Engineer: The target is acyl-CoA dehydrogenase from Enterobacterales: MKKIVLTLLLASSFTMAHAAEYVKQNGALSLSTGSGTAEFNINASHGNASGVCNMEGIAESVGAGAGQRNRWVYSDSSSACVAVISELKDGSVYVMTRNCENYCGVSAVGSMDGNYREQ

The starting nanobody, numbered sequentially like the target, is: QWQLVESGGGLVQAGGSLRLSCTASGFDVGTVQTGWYRQTAGNEREWVALINKRGITLYADSVKGRFTISRDNAKNTVYLQMNSLKPEDTAVYYCTATRVDRALGKREEYWGQGTPVTVSS

This is the structural model for those sequences.
């Protein structure tokens, strides 16, 4: 009697923590992703000596939309500040902020938003 | 408690170089964002450069390629190397440290007393 041993090969995707640095003109994003979260740090300006923004936190995964690999949302506990961080299929990261002016010099407001590319 | 003390300012000819130093006490410079601002007479302070806690640097467009910010964690000191100086770089230079206070939803800035730099033509 021949015993047939069926070896099931499980293709497991390792969900690995990912830490990367991203840049745009006059901006830097550090992103450290794990299961369900992304720890981030943003520094940005408009380049004209107008001041800087500095923001950091832990964003929660909310599921990717069309054209995205990942999407995270950060909400401040003590203000109306919201940041949406979207990893696009080309590997770039798009940042949108709302009501985050307290993390900025007055003339730097809006400088955190935009598309950051991996270094 | 947190203190920042600048040094290295002075008089220099256009085209020359200076290195500013900022020594911190009460905190480790490697654990926060640090940077430089400058102020000319009658104007608001302008941002010049920053180095964040991960070592990433940003510069104002007017100084890119001429100024370099760096950090020595063992000496608890931040530097601004200023090359190819121009008369318009004449200002009082301030070292800063910035921390994000997520409980208050804001950032807090700490400032040194400033070191004057004069660039003559």
């Amino acid at each position: 009697m021949k015993k047939i041993v069926l070896t099931l090969l499980l293709a497991s995707s390792f969900t690995m923590a990912h830490a990367a640095e991203y840049v745009k003109q006059n901006g830097a994003l550090s992103l450290s992703t794990g299961s369900g979260t992304a720890e981030f740090n943003i520094n940005a300006s408009h380049g004209n000596a107008s001041g800087v923004c500095n923001m950091e936190g832990i964003a929660e995964s909310v599921g990717a939309g069309a054209g995205q690999r990942n999407r995270w949302v950060y909400s401040d506990s003590s203000s109306a500040c919201v940041a949406v961080i979207s990893e696009l299929k080309d590997g770039s990261v798009y940042v949108m902020t709302r009501n985050c002016e307290n993390y900025c010099g007055v003339s730097a407001v809006g400088s955190m938003d935009g598309n950051y590319r991996e270094q | 408690q947190w203190q920042l003390v600048e040094s290295g300012g002075g008089l220099v000819q256009a085209g020359g170089s200076l290195r500013l130093s900022c020594t911190a006490s009460g905190f480790d410079v490697g654990t926060v964002q640090t940077g430089w601002y400058r102020q000319t007479a009658g104007n608001e302070r302008e941002w010049v450069a920053l180095i964040n806690k991960r070592g990433i640097t940003l510069y104002a467009d007017s100084v890119k390629g001429r100024f370099t910010i760096s950090r020595d964690n063992a000496k608890n000191t931040v530097y601004l190397q200023m090359n190819s100086l121009k008369p318009e770089d004449t200002a009082v230079y301030y070292c800063t440290a910035t921390r994000v206070d997520r409980a208050l939803g804001k950032r807090e800035e700490y400032w040194g007393q400033g070191t004057p730099v004069t660039v003559s033509s």

Analyst: Every structure and binding outcome here is computed, with nothing measured.

Engineer: In the binder's CDR3, K106 grazes target N102 and Y103. What does K106L do?

Analyst: It is predicted to impair binding. The complex cannot be modelled reliably, so contacts offer no explanation.

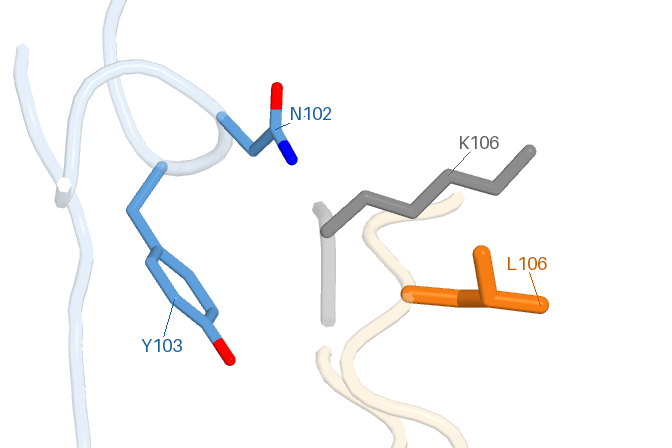
K106L near target N102 and Y103, with the old side chain gray, the new one orange and target residues blue. The close-ups each come from a single predicted structure, whose polar contacts are dashed; the discussion ignores those that don't recur across predictions.

Engineer: Binder L58, in CDR2, rests against target N26, G27 and N43. How about L58V?

Analyst: Predicted binding is much weaker. The binder's placement is uncertain, though valine may be too short to fill leucine's space.

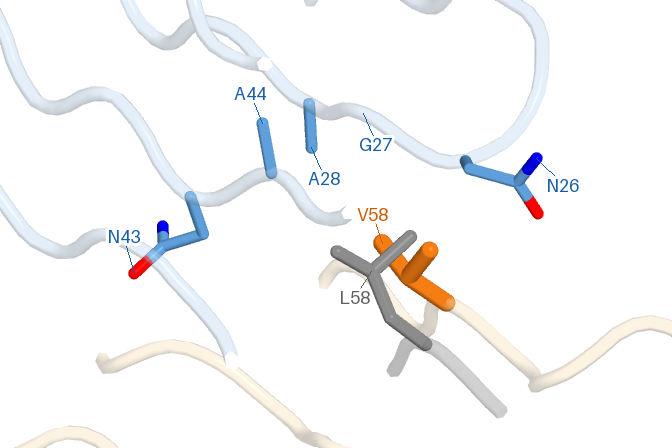
L58V beside target N26, G27 and N43.

Engineer: CDR3's R107 hydrogen-bonds to the backbone of target V52 and Y103 and lies against Y103 and C104. And R107N?

Analyst: The calculation strongly favors it, making it the parent for subsequent changes. N107 bonds to the backbone of target N54 and Y103 and to the N54 side chain. A compact amide probably fits these polar groups better than a long, flexible arginine.

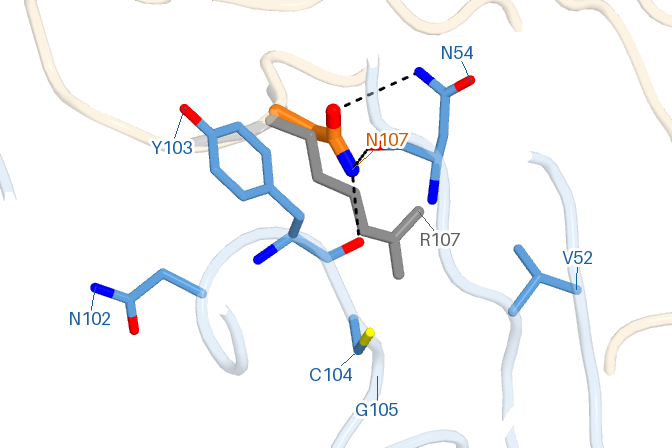
R107N among target V52, N54, Y103 and C104.

Engineer: In this parent, binder L58 touches target N26, G27, N43 and A44. What happens with L58N?

Analyst: It is a far poorer predicted binder. Asparagine hydrogen-bonds to the target's N26 backbone but gives up leucine's packing, which the new bond apparently cannot replace.

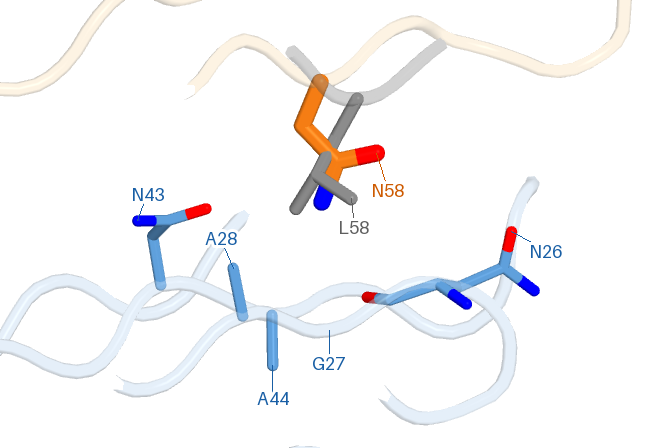
L58N with target N26, G27, N43 and A44.

Engineer: L50D changes a CDR2 leucine that contacts target N43 and V52. How does it fare?

Analyst: It is predicted to be deleterious. Aspartate keeps target V52 but loses N43, and partly burying a charge beside valine is probably costly.

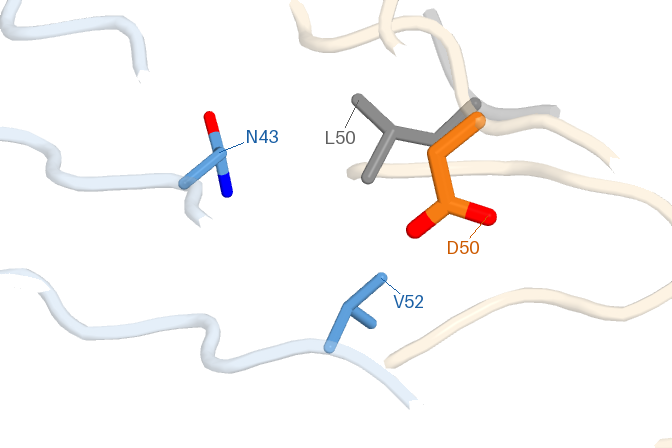
L50D next to target N43 and V52.

Engineer: In CDR3, T98 touches target N54, and G105 has a backbone hydrogen bond with target S78. What about T98N+G105H?

Analyst: Predicted binding is stronger, and both changes carry forward. N98 adds a backbone hydrogen bond with target N54, while H105 settles against target D76. Either the bond or the added ring surface could help, but their effects are not separated.

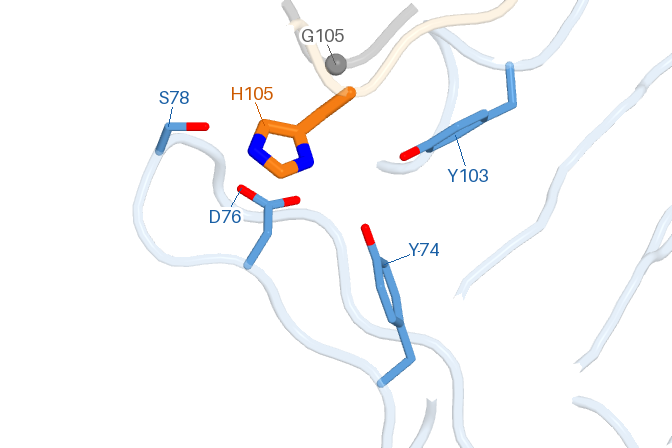
G105H near target Y74, D76, S78 and Y103.

Engineer: CDR2's K53 contacts target N41 and forms a salt bridge with E56, while CDR3's R102 pairs with target E39 and E56. What follows from K53G+R102S?

Analyst: The calculation disfavors it. Neither replacement keeps a lasting target contact. Removing positive charges from this acidic patch is the likely cost, though either change could dominate.

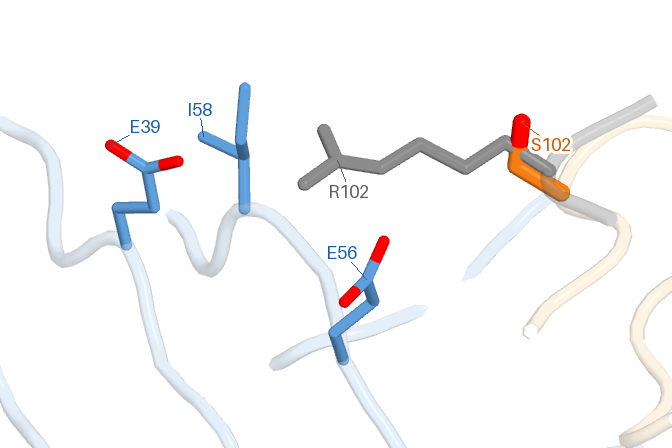
R102S with target E39, E56 and I58.

Engineer: R102Y+K106N replaces that same arginine and the binder lysine lying against target N102. What is the result?

Analyst: Predicted binding is weaker. Binder Y102 hydrogen-bonds to target E56, and N106 still touches target N102. A neutral hydrogen bond may substitute poorly for the salt bridges, although K106N could contribute.

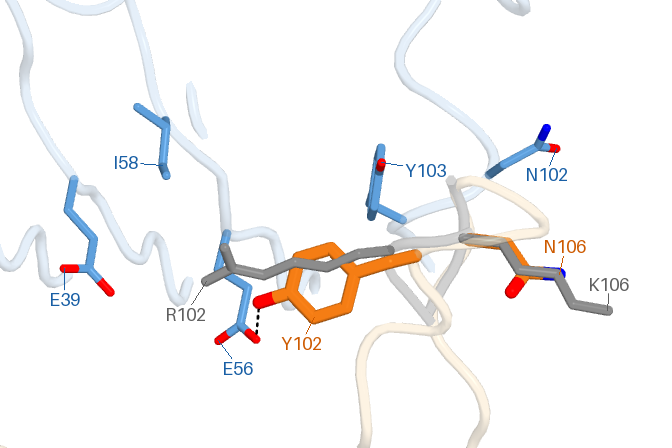
R102Y+K106N near target E39, E56 and N102.

Engineer: Binder L58 now meets target N26 and G27, and K106 meets target N102. How does L58R+K106A compare?

Analyst: It is predicted to impair binding severely. A106 retains its contact, but R58 leaves leucine's patch and only brushes target A28 and Q119. Arginine may be too long and polar there, though the paired change prevents firm attribution.

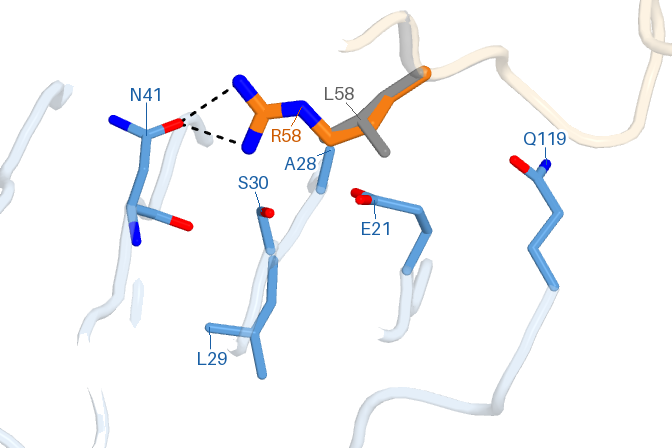
L58R near target A28 and Q119, with the old binder laid onto the new pose.

Engineer: Binder H105 leans on target D76. What does H105V give?

Analyst: A much poorer predicted binder. Valine touches target S78, S79 and Y103 instead, with a backbone hydrogen bond to N102, while binder N98 loses target N54. The branched side chain may shift the loop unfavorably despite its new contacts.

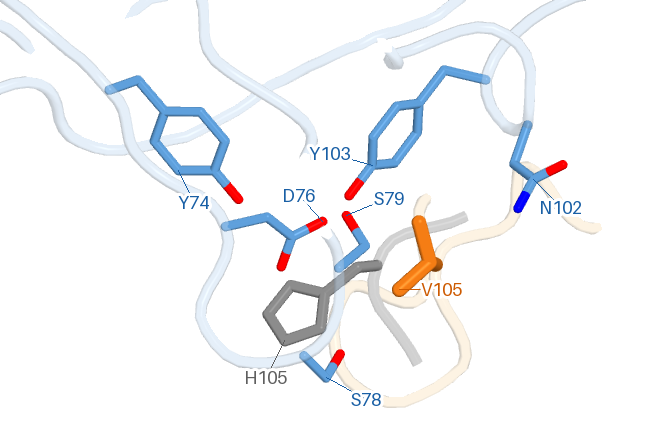
H105V among target D76, S78, S79, N102 and Y103.

Engineer: What about L58T, at the binder leucine over target N26 and G27?

Analyst: It is strongly disfavored by the calculation. Threonine touches the same residues, so the contacts do not explain this. Taken with the other replacements, it suggests that leucine's shape and nonpolar character both matter.

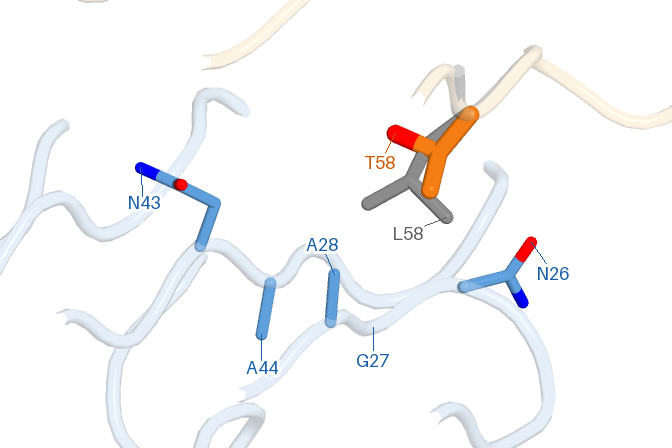
L58T beside target N26, G27 and N43.

Engineer: CDR3's V100 nestles against target N54, M55, E56 and Y103. And V100S?

Analyst: Predicted binding is far weaker. Serine hydrogen-bonds to the target's E56 backbone but loses Y103. Valine's methyl groups probably suit that aromatic neighbor better than a hydroxyl does.

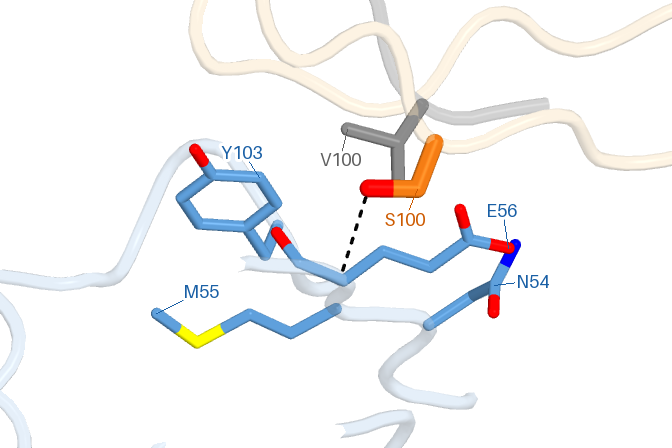
V100S with target N54, M55, E56 and Y103.

Engineer: H105I replaces the binder histidine against target D76. How does that turn out?

Analyst: It is predicted to be highly deleterious. Isoleucine keeps target D76 and adds Y103, but binder R102 loses its salt bridge to target E39. As with valine, a branched, nonpolar residue may seat the loop poorly on this polar surface.

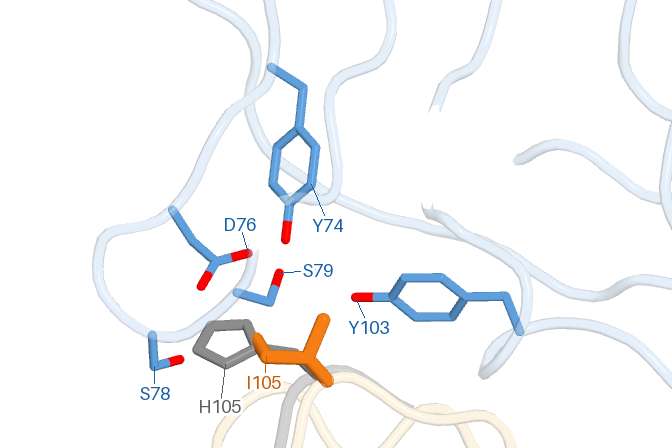
H105I near target D76, S78 and Y103.

Engineer: CDR2's R54 forms a salt bridge with target E21, and CDR3's R99 skims target N54. What does R54Q+R99S do?

Analyst: It is predicted to be neutral, so the parent stays. Q54 contacts target E21 and S30, and S99 remains peripheral. Neither arginine seems essential.

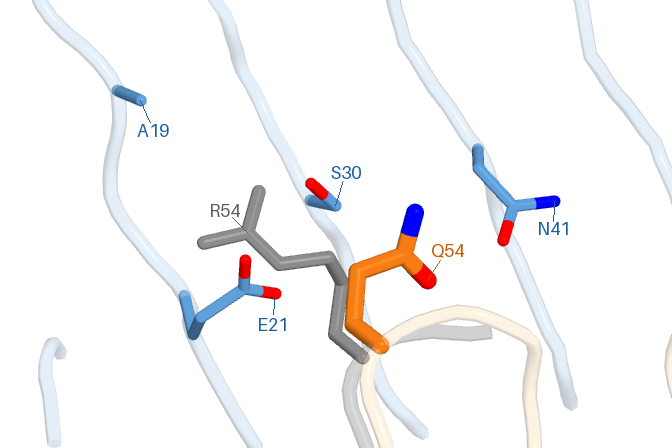
R54Q beside target E21 and S30.

Engineer: And R54T alone, at that binder arginine paired with target E21?

Analyst: Predicted binding is about the same, and the parent is kept. Threonine hydrogen-bonds to target E21 and S30, suggesting that neutral polar contacts can stand in for this salt bridge.

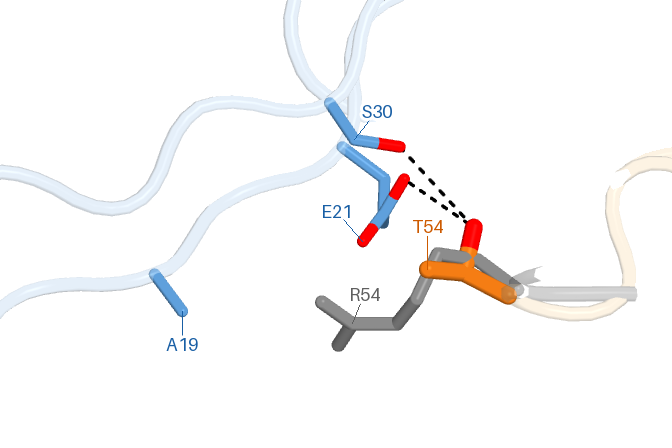
R54T with target A19, E21 and S30.

Engineer: CDR2's N52 touches target N43 and hydrogen-bonds to it. What about N52I?

Analyst: The calculation heavily disfavors it. Isoleucine stays in contact without the bond, and binder Y37, K53 and N98 lose interactions too. Its nonpolar bulk may disturb the surrounding fit.

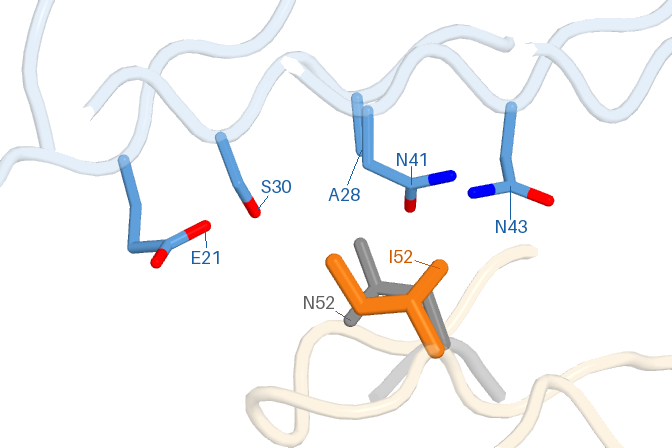
N52I near target N41 and N43.

Engineer: CDR1's Q33 sits against target N43 and N54. How does Q33A fare?

Analyst: It is predicted to improve binding and becomes the parent. Alanine scarcely reaches either residue, but binder L50 and L58 regain target N43, perhaps because there is more room. Binder N52 and N98 lose their hydrogen bonds, so those bonds appear dispensable.

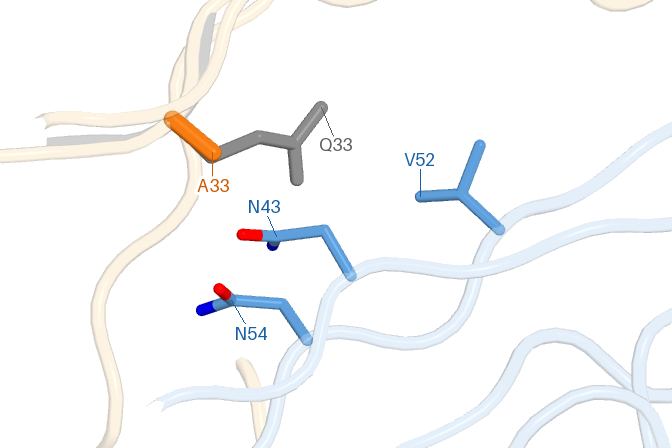
Q33A beside target N43, V52 and N54.

Engineer: Which variant is best overall?

Analyst: Q33A+T98N+G105H+R107N is a far better predicted binder than the start, with a confidently modelled interface: QWQLVESGGGLVQAGGSLRLSCTASGFDVGTVATGWYRQTAGNEREWVALINKRGITLYADSVKGRFTISRDNAKNTVYLQMNSLKPEDTAVYYCTANRVDRALHKNEEYWGQGTPVTVSS

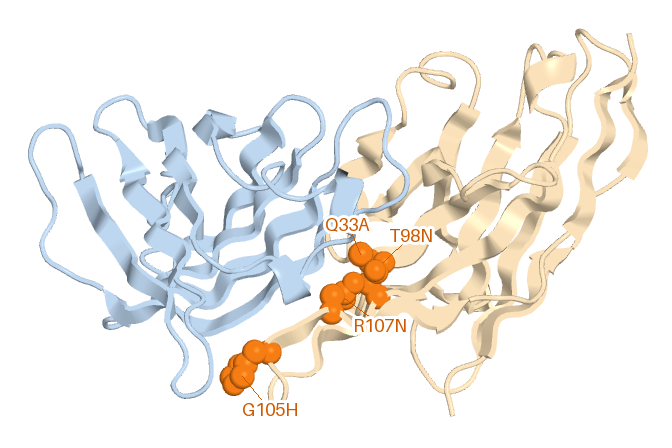
The final complex, with the target pale blue, the binder pale orange and side chains that differ from the start as orange spheres.

Engineer: What does this target want from a binder?

Analyst: The predictions favor closely fitted nonpolar side chains, with leucine at binder 58 over target N26, G27 and N43, leucine at 50 against target V52, and valine at 100 beside target Y103. They also favor compact amides at binder 107 and 52, facing target N54 and N43 respectively, and a small residue at binder 33. Histidine suits binder 105 near target D76, though its gain over glycine is not separated from T98N.

Positive charge from binder K53 and R102 appears useful near target E56, and K106 is worth keeping, whereas binder 54 tolerates neutral polar residues. The predictions argue against shortening L58, placing polar groups at binder 50, 58 or 100, and putting branched nonpolar residues at binder 52 or 105. An added hydrogen bond is not expected to make up for lost packing at binder 58 or 100.